Student: Which surface of the large ribosomal subunit protein uL14A does this nanobody cover?
Target: MSGNGAQGTKFRISLGLPVGAIMNCADNSGARNLYIIAVKGSGSRLNRLPAASLGDMVMATVKKGKPELRKKVMPAIVVRQAKSWRRRDGVFLYFEDNAGVIANPKGEMKGSAITGPVGKECADLWPRVASNSGVVV
Starting nanobody: EVQLVESGGGLVQAGGSLRLSCVASGIGASMDNSAWYRQPPGNERDWVATILEGDTYYADSVKGRFTVSRDNAKNTLYLQMNSLEPEDTATYYCWDIDRKIWGQGTLVTVSS

Co-folded model of the target and the binder:
Amino acid sequence: MSGNGAQGTKFRISLGLPVGAIMNCADNSGARNLYIIAVKGSGSRLNRLPAASLGDMVMATVKKGKPELRKKVMPAIVVRQAKSWRRRDGVFLYFEDNAGVIANPKGEMKGSAITGPVGKECADLWPRVASNSGVVV
Amino acid sequence: EVQLVESGGGLVQAGGSLRLSCVASGIGASMDNSAWYRQPPGNERDWVATILEGDTYYADSVKGRFTVSRDNAKNTLYLQMNSLEPEDTATYYCWDIDRKIWGQGTLVTVSS
Repeated sequence: MSGNGAQGTKFRISLGLPVGAIMNCADNSGARNLYIIAVKGSGSRLNRLPAASLGDMVMATVKKGKPELRKKVMPAIVVRQAKSWRRRDGVFLYFEDNAGVIANPKGEMKGSAITGPVGKECADLWPRVASNSGVVV
Repeated sequence: EVQLVESGGGLVQAGGSLRLSCVASGIGASMDNSAWYRQPPGNERDWVATILEGDTYYADSVKGRFTVSRDNAKNTLYLQMNSLEPEDTATYYCWDIDRKIWGQGTLVTVSS
């Protein structure tokens, strides 16, 4: 019912992935990296970065990987972020890398498996990502 | 400190064309990795086009009508806008990806 794309509303997380950031591709689609080329909305304020955080869907391109994946604009979901963020209980967390997975606009992954952990904030929003995740932290 | 200044906006009839410019100035200025965004009145900024590591990328709504390019000798980013539609009406901003700075914007109004 609410499973078309993200489920529910996303809790605000520190923006760790500006446009131009490179993330690892954590899925088994054949992409090695994902370059963020666009994010939704920067607001009306001039000091806002076009940036994403854990659990956001971004527009990305593959620069290293299978030729059929390269030079295309594809949606991707951020599954790990290196910049620390605060959880509701006051704990700060971070991952050792930035990583994403290729998806369609509905949040269905192109790959079938995810390497490494997936942040809980992402897994809570994206059921298909959660089902392909081995470890959720 | 690098500054970005957009120009070339104005009023144009639907079906018309405009070319926007964004000039970067200051020590270390370049347009190597840069983008155009636009902000329709009362709405958030939307992505338009990007140059990243020599490749160009476009939002679906402008693909085939808009062309992004740059002149490195002049530290200038361009946006050639053809077949303009009233929905293209917005303030257009350039974005320096590496330095994470915005320009001041240039208004484009497309009348029917």

Tutor: It covers a largely hydrophobic strand surface around the target's Y35, I37, A38 and T61, plus nearby loops carrying V19, L49, P50, K63 and V73. Numbering runs sequentially along each chain, not by an antibody scheme. All structures and outcomes here are computed predictions, not measurements.

Student: In the binder's CDR2, E53 hydrogen-bonds to the target's Y35, while Y57 rests on I37, T61 and V73 and bonds to K63. In CDR3, K100 touches the target's P18 and L49. Would one anticipate lower predicted affinity from E53W+Y57W+K100S?

Tutor: Yes, predicted binding is far weaker, and no reliable pose emerges. Two tryptophans may crowd CDR2, but the changes can't be judged separately. The starting design remains the baseline.

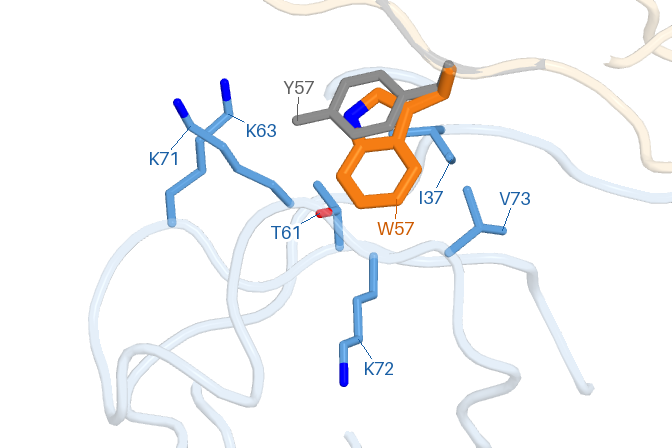
Y57W on the earlier pose near target I37, T61, K63 and V73, with the old side chain gray, the new one orange and target residues blue. Each close-up shows one of several predicted models, with close polar atoms joined by dashes; the text follows the consensus of the predictions, so the two can differ.

Student: The binder's T50 bonds to the target's I37 backbone, D55 forms a salt bridge with K63, and W95 lies on L49 and P50. Is T50V+D55Q+W95F a predicted upgrade?

Tutor: Yes, it's an upgrade in the model and becomes the baseline. V50 only grazes the target's I37, Q55 has no lasting contact, and F95 keeps P50. The binder's L52 picks up I37, but Y57 loses its bond to K63. These mostly lost contacts don't explain the gain.

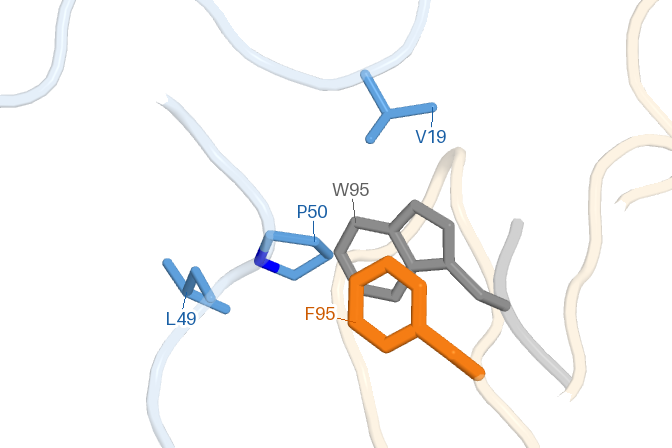
W95F beside target V19, L49 and P50.

Student: In CDR3, F95 now sits on the target's P50, and I97 on V19. Does F95V+I97G make a better binder in the prediction?

Tutor: No, a worse one, so the baseline stays. Neither new residue holds a contact. The smaller side chains probably cannot reach this hydrophobic patch.

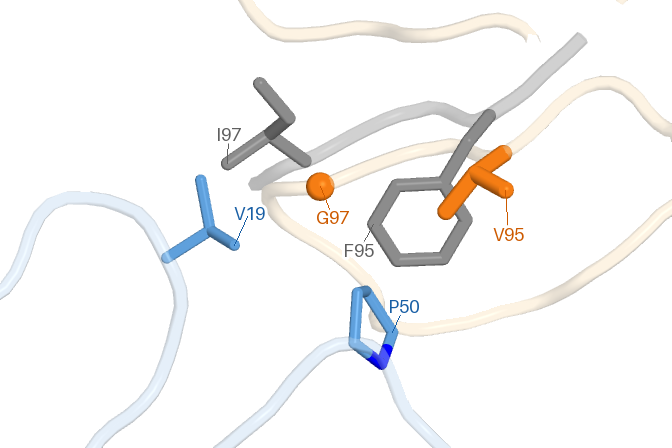
F95V+I97G beside target V19 and P50.

Student: The binder's L52 touches the target's Y35 and I37, and Y57 covers I37, T61 and V73. If we make L52D+Y57E, do we lose predicted affinity?

Tutor: Yes, it falls sharply, and we keep the baseline. The pose shifts: D52 bonds to the target's T61 and pairs with K63, while E57 lies against M59 and V73. The binder's framework W47 loses I37 and V73. A new salt bridge probably cannot repay the cost of putting carboxylates against a greasy surface.

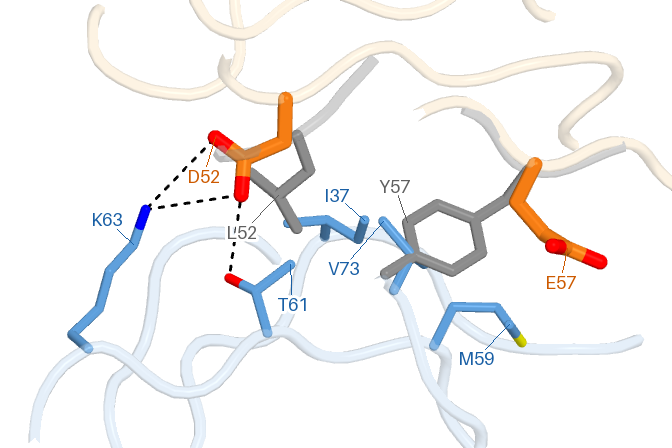
L52D+Y57E near target I37, M59, T61, K63 and V73, with the old binder laid onto the new pose.

Student: S30 in CDR1 has no steady contact, and L52 still touches the target's Y35 and I37. Is S30G+L52Y expected to improve binding, or be a liability?

Tutor: It improves predicted binding and is the new baseline. Y52 spreads over the target's I37, T61 and V73 and hydrogen-bonds to K63. The binder's E53 also pairs with K63, and Y57 bonds to the V73 backbone. Tyrosine plausibly suits a hydrophobic patch edged by lysine, offering a ring for one and a hydroxyl for the other. G30 touches nothing, though its effect isn't isolated.

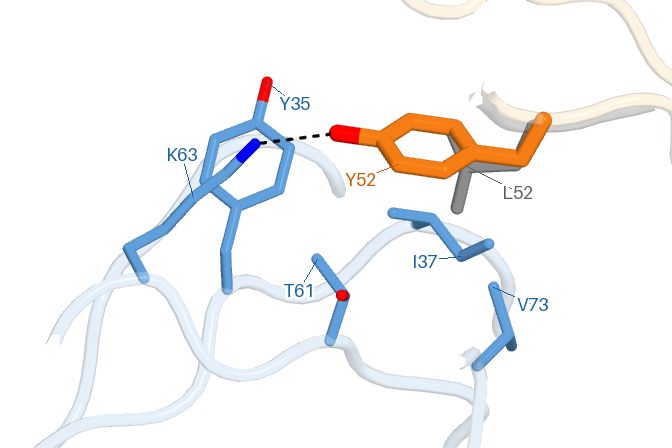
L52Y near target Y35, I37, T61, K63 and V73.

Student: The binder's Y57 now packs against the target's V73 and bonds to its backbone; S34 and D98 make no stable contact. Would you label S34A+Y57H+D98N a predicted gain, loss or neutral?

Tutor: Neutral, so the baseline holds. H57 gives up the hydrogen bond but touches the target's M59 as well as V73, and the binder's Q55 reaches the K71 backbone. It looks like an even trade. A34 and N98 make no contact.

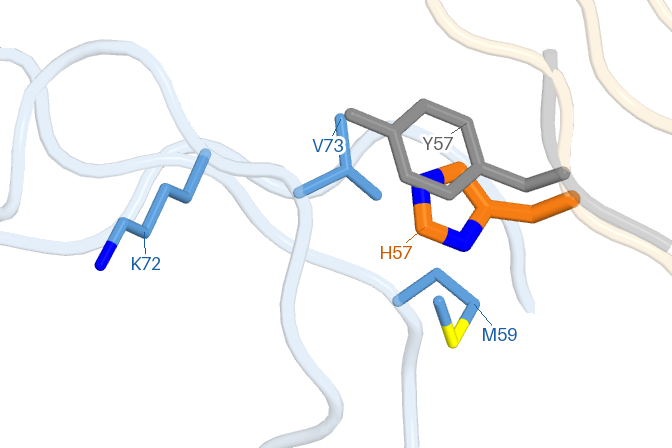
Y57H beside target M59, K72 and V73.

Student: Take Y57 on the target's V73 again, with R99 in CDR3, which contacts nothing steadily. Is Y57H+R99K expected to bind less well?

Tutor: No, comparable binding is predicted, and neither change is kept. H57 again meets the target's M59 and V73, while the binder's Q55 bonds to the backbone of K71 and V73. The smaller ring may leave the glutamine room to approach. K99 stays out of contact.

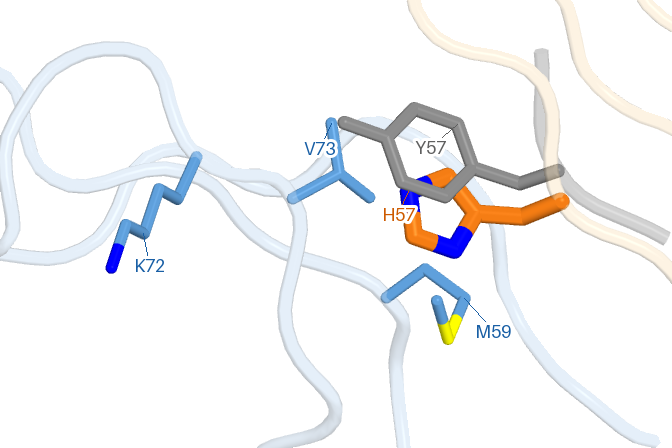
Y57H near target M59, K72 and V73.

Student: The binder's V50 skims the target's I37 and A38, Y52 covers I37, T61 and V73 and bonds to K63, and K100 touches L49. Is V50L+Y52F+K100L a predicted upgrade?

Tutor: No, it's a large downgrade, with no dependable pose, so the baseline stands. Phenylalanine lacks the hydroxyl that reaches the target's K63, which may matter, but either leucine could also be responsible.

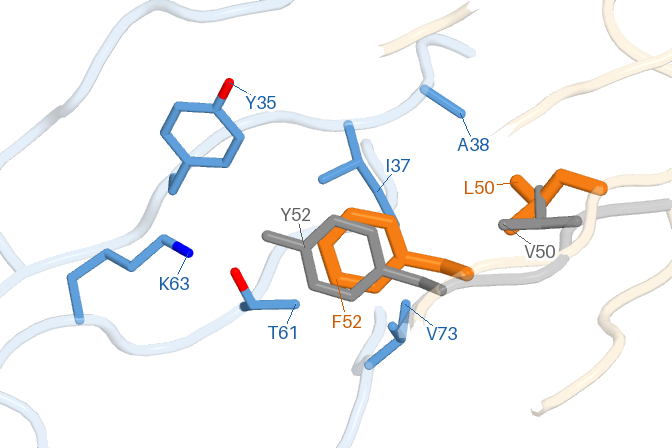
Y52F+V50L near target I37, A38, T61, K63 and V73.

Student: The binder's D32 has no steady contact, E53 pairs with the target's K63, and Y57 holds V73. Does D32Y+E53N+Y57H make a better binder in the model?

Tutor: No, it's about the same, and the baseline is unchanged. Y32 finds no partner, N53 just brushes the target's T61, and H57 lies on M59 and V73. The salt bridge from position 53 seems dispensable, although new contacts, including one from the binder's E44 to the target's R12, may compensate.

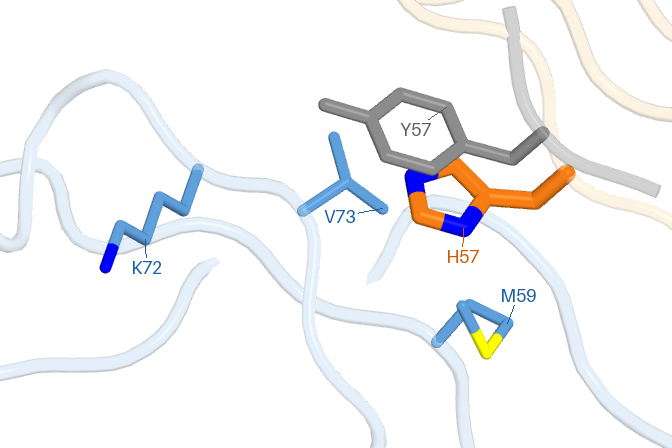
Y57H alongside target M59, K72 and V73.

Student: V50 only skims the target's I37 and A38, while E53 pairs with K63 and Y57 holds V73. If we make V50I+E53N+Y57H, do we lose predicted affinity?

Tutor: No, we gain it, and this becomes the baseline. I50 packs against the target's A38 and M59, H57 against M59 and V73, and N53 bonds to the K71 backbone. The binder's Q55 bonds to the backbone of K71 and V73. The previous variant shares E53N+Y57H and is neutral, which suggests that isoleucine's extra carbon fills a gap, though D32Y also differs between them.

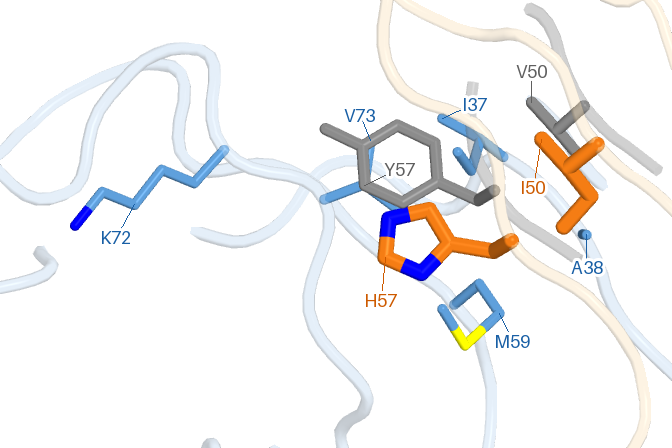
Y57H+V50I near target I37, A38, M59, K72 and V73.

Student: Y52 keeps its hold on the target's I37, T61, V73 and K63. The binder's F95 now covers V19, L49 and P50, and I97 touches I37. Is Y52H+F95E+I97Y expected to improve binding, or be a liability?

Tutor: It's a severe predicted liability, yielding no trustworthy pose, and is dropped. Glutamate would put a charge on a hydrophobic patch and histidine has less reach than tyrosine, but the blame can't be divided among the changes.

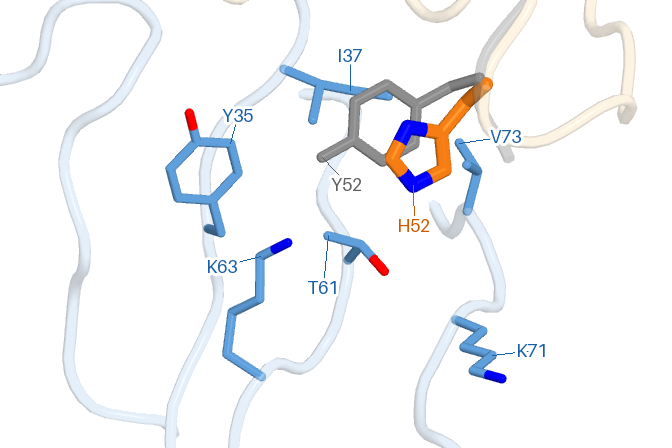
Y52H on the earlier pose near target I37, T61, K63 and V73.

Student: The binder's Q55 bonds to the target's K71 and V73 backbone, H57 touches M59 and V73, and F95 covers V19, L49 and P50. Is Q55E+H57Y+F95W a predicted gain, loss or neutral?

Tutor: A loss, so the baseline stays. The pose shifts, E55 has no steady contact, Y57 bonds to the target's V73 backbone, and W95 keeps only V19. The binder's I50 loses A38 and M59. The larger rings may displace the binder from its close fit.

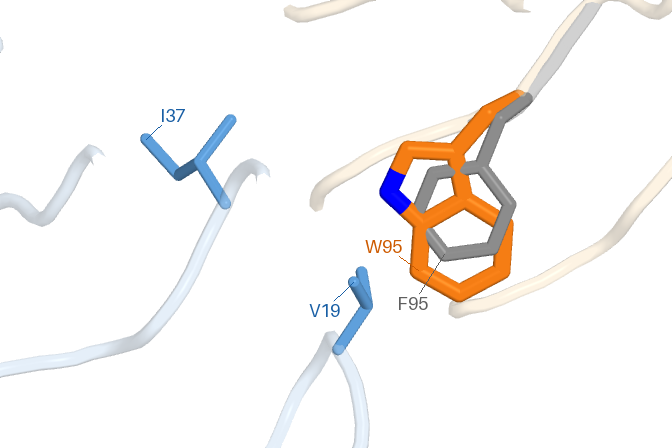
F95W near target V19 and I37, with the old binder laid onto the new pose.

Student: The binder's I50 sits on the target's A38 and M59, Y52 on I37, T61 and V73, and F95 on V19, L49 and P50. Would one anticipate lower predicted affinity from I50P+Y52W+F95R?

Tutor: Yes, predicted binding is much weaker, with no credible pose, and the variant is set aside. Proline may distort the backbone, tryptophan adds bulk, and arginine brings charge to a nonpolar patch. Any of these could be enough.

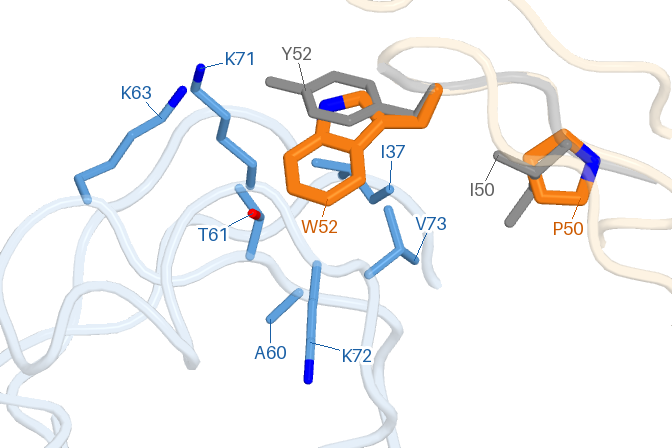
Y52W+I50P on the earlier pose near target I37, T61, K63 and V73.

Student: With H57 on the target's M59 and V73, and F95 on V19, L49 and P50, is H57Y+F95W alone a predicted upgrade?

Tutor: No, it's a large downgrade, and the baseline holds. Again the pose shifts, Y57 bonds to the target's V73 backbone, W95 retains only V19, and the binder's I50 loses A38. So this pair is harmful without Q55E. Both rings are present in the starting design, so their cost probably depends on their neighbors. The contacts don't explain why the drop is milder with Q55E.

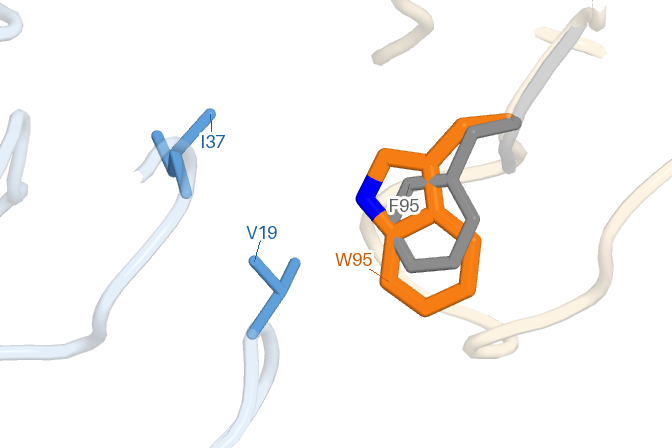
F95W beside target V19 and I37, with the old binder laid onto the new pose.

Student: Y52 spans the target's I37, T61, V73 and K63, N53 bonds to the K71 backbone, and F95 covers V19, L49 and P50. Does Y52L+N53D+F95V make a better binder in the prediction?

Tutor: No, a far worse one, which is not kept. In a shifted pose, L52 touches the target's Y35 and K63, D53 pairs with K63, and V95 contacts nothing steadily. Losing both aromatic rings likely removes more packing than a salt bridge can replace.

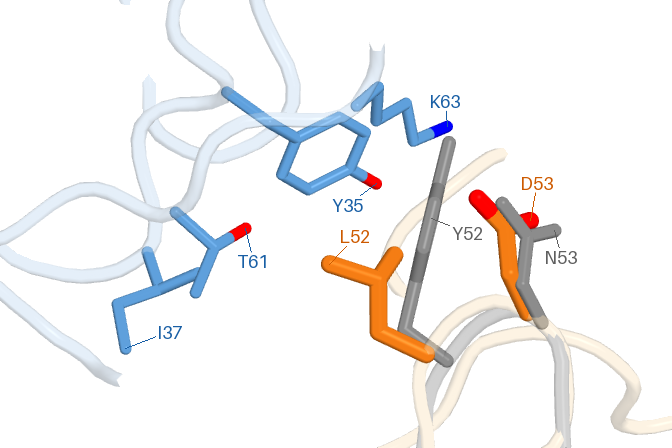
Y52L+N53D near target Y35, I37, T61 and K63, with the old binder laid onto the new pose.

Student: The binder's I50 rests on the target's A38 and M59, Q55 bonds to the K71 and V73 backbone, and H57 touches M59 and V73. If we make I50T+Q55E+H57Y, do we lose predicted affinity?

Tutor: Yes, it falls steeply, so the baseline stays. T50 scarcely reaches the target's I37 and A38, E55 loses its contacts, and Y57 keeps only V73. The binder's N53 also lets go of K71. Threonine probably underfills the space, and glutamate, unlike glutamine, cannot donate a side-chain hydrogen bond to a backbone carbonyl.

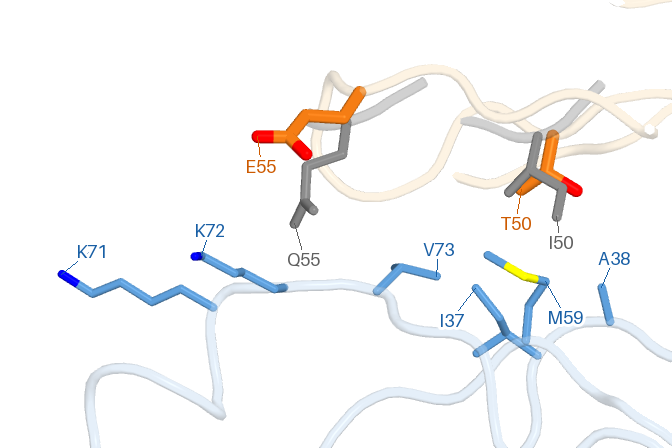
I50T+Q55E near target I37, A38, M59, K71, K72 and V73.

Student: Which design is best overall?

Tutor: The V50I+E53N+Y57H variant, with a confidently modelled interface and far better predicted binding than the start. Altogether it carries S30G+T50I+L52Y+E53N+D55Q+Y57H+W95F.
Final sequence: EVQLVESGGGLVQAGGSLRLSCVASGIGAGMDNSAWYRQPPGNERDWVAIIYNGQTHYADSVKGRFTVSRDNAKNTLYLQMNSLEPEDTATYYCFDIDRKIWGQGTLVTVSS

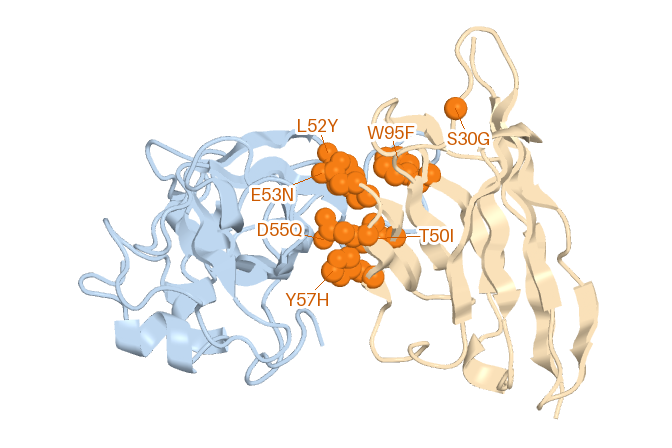
The whole final complex, with the target pale blue, the binder pale orange and side chains that differ from the start as orange spheres.

Student: What does this target want from a binder?

Tutor: The predictions favor well-fitted hydrophobic packing with neutral hydrogen-bonding groups at its edge. In CDR2, that means isoleucine at 50 against the target's A38 and M59, and tyrosine at 52 across I37, T61 and V73, its hydroxyl reaching K63. Amides at binder positions 53 and 55 suit the target's K71 to V73 backbone, helped perhaps by a compact histidine at 57.

In CDR3, they favor phenylalanine at 95 over the target's V19, L49 and P50, with isoleucine at 97 against I37. The binder's unchanged framework contributes too, with W47 on the target's A38, V39 and M59, and Y37 and W102 on P50.

They disfavor charges on the hydrophobic patches, shrinking the side chains at 50, 52 and 95, and enlarging 57 and 95 together. Salt bridges to the target's K63 do not rescue lost packing. Since every variant combines changes, these preferences for individual positions remain inferences.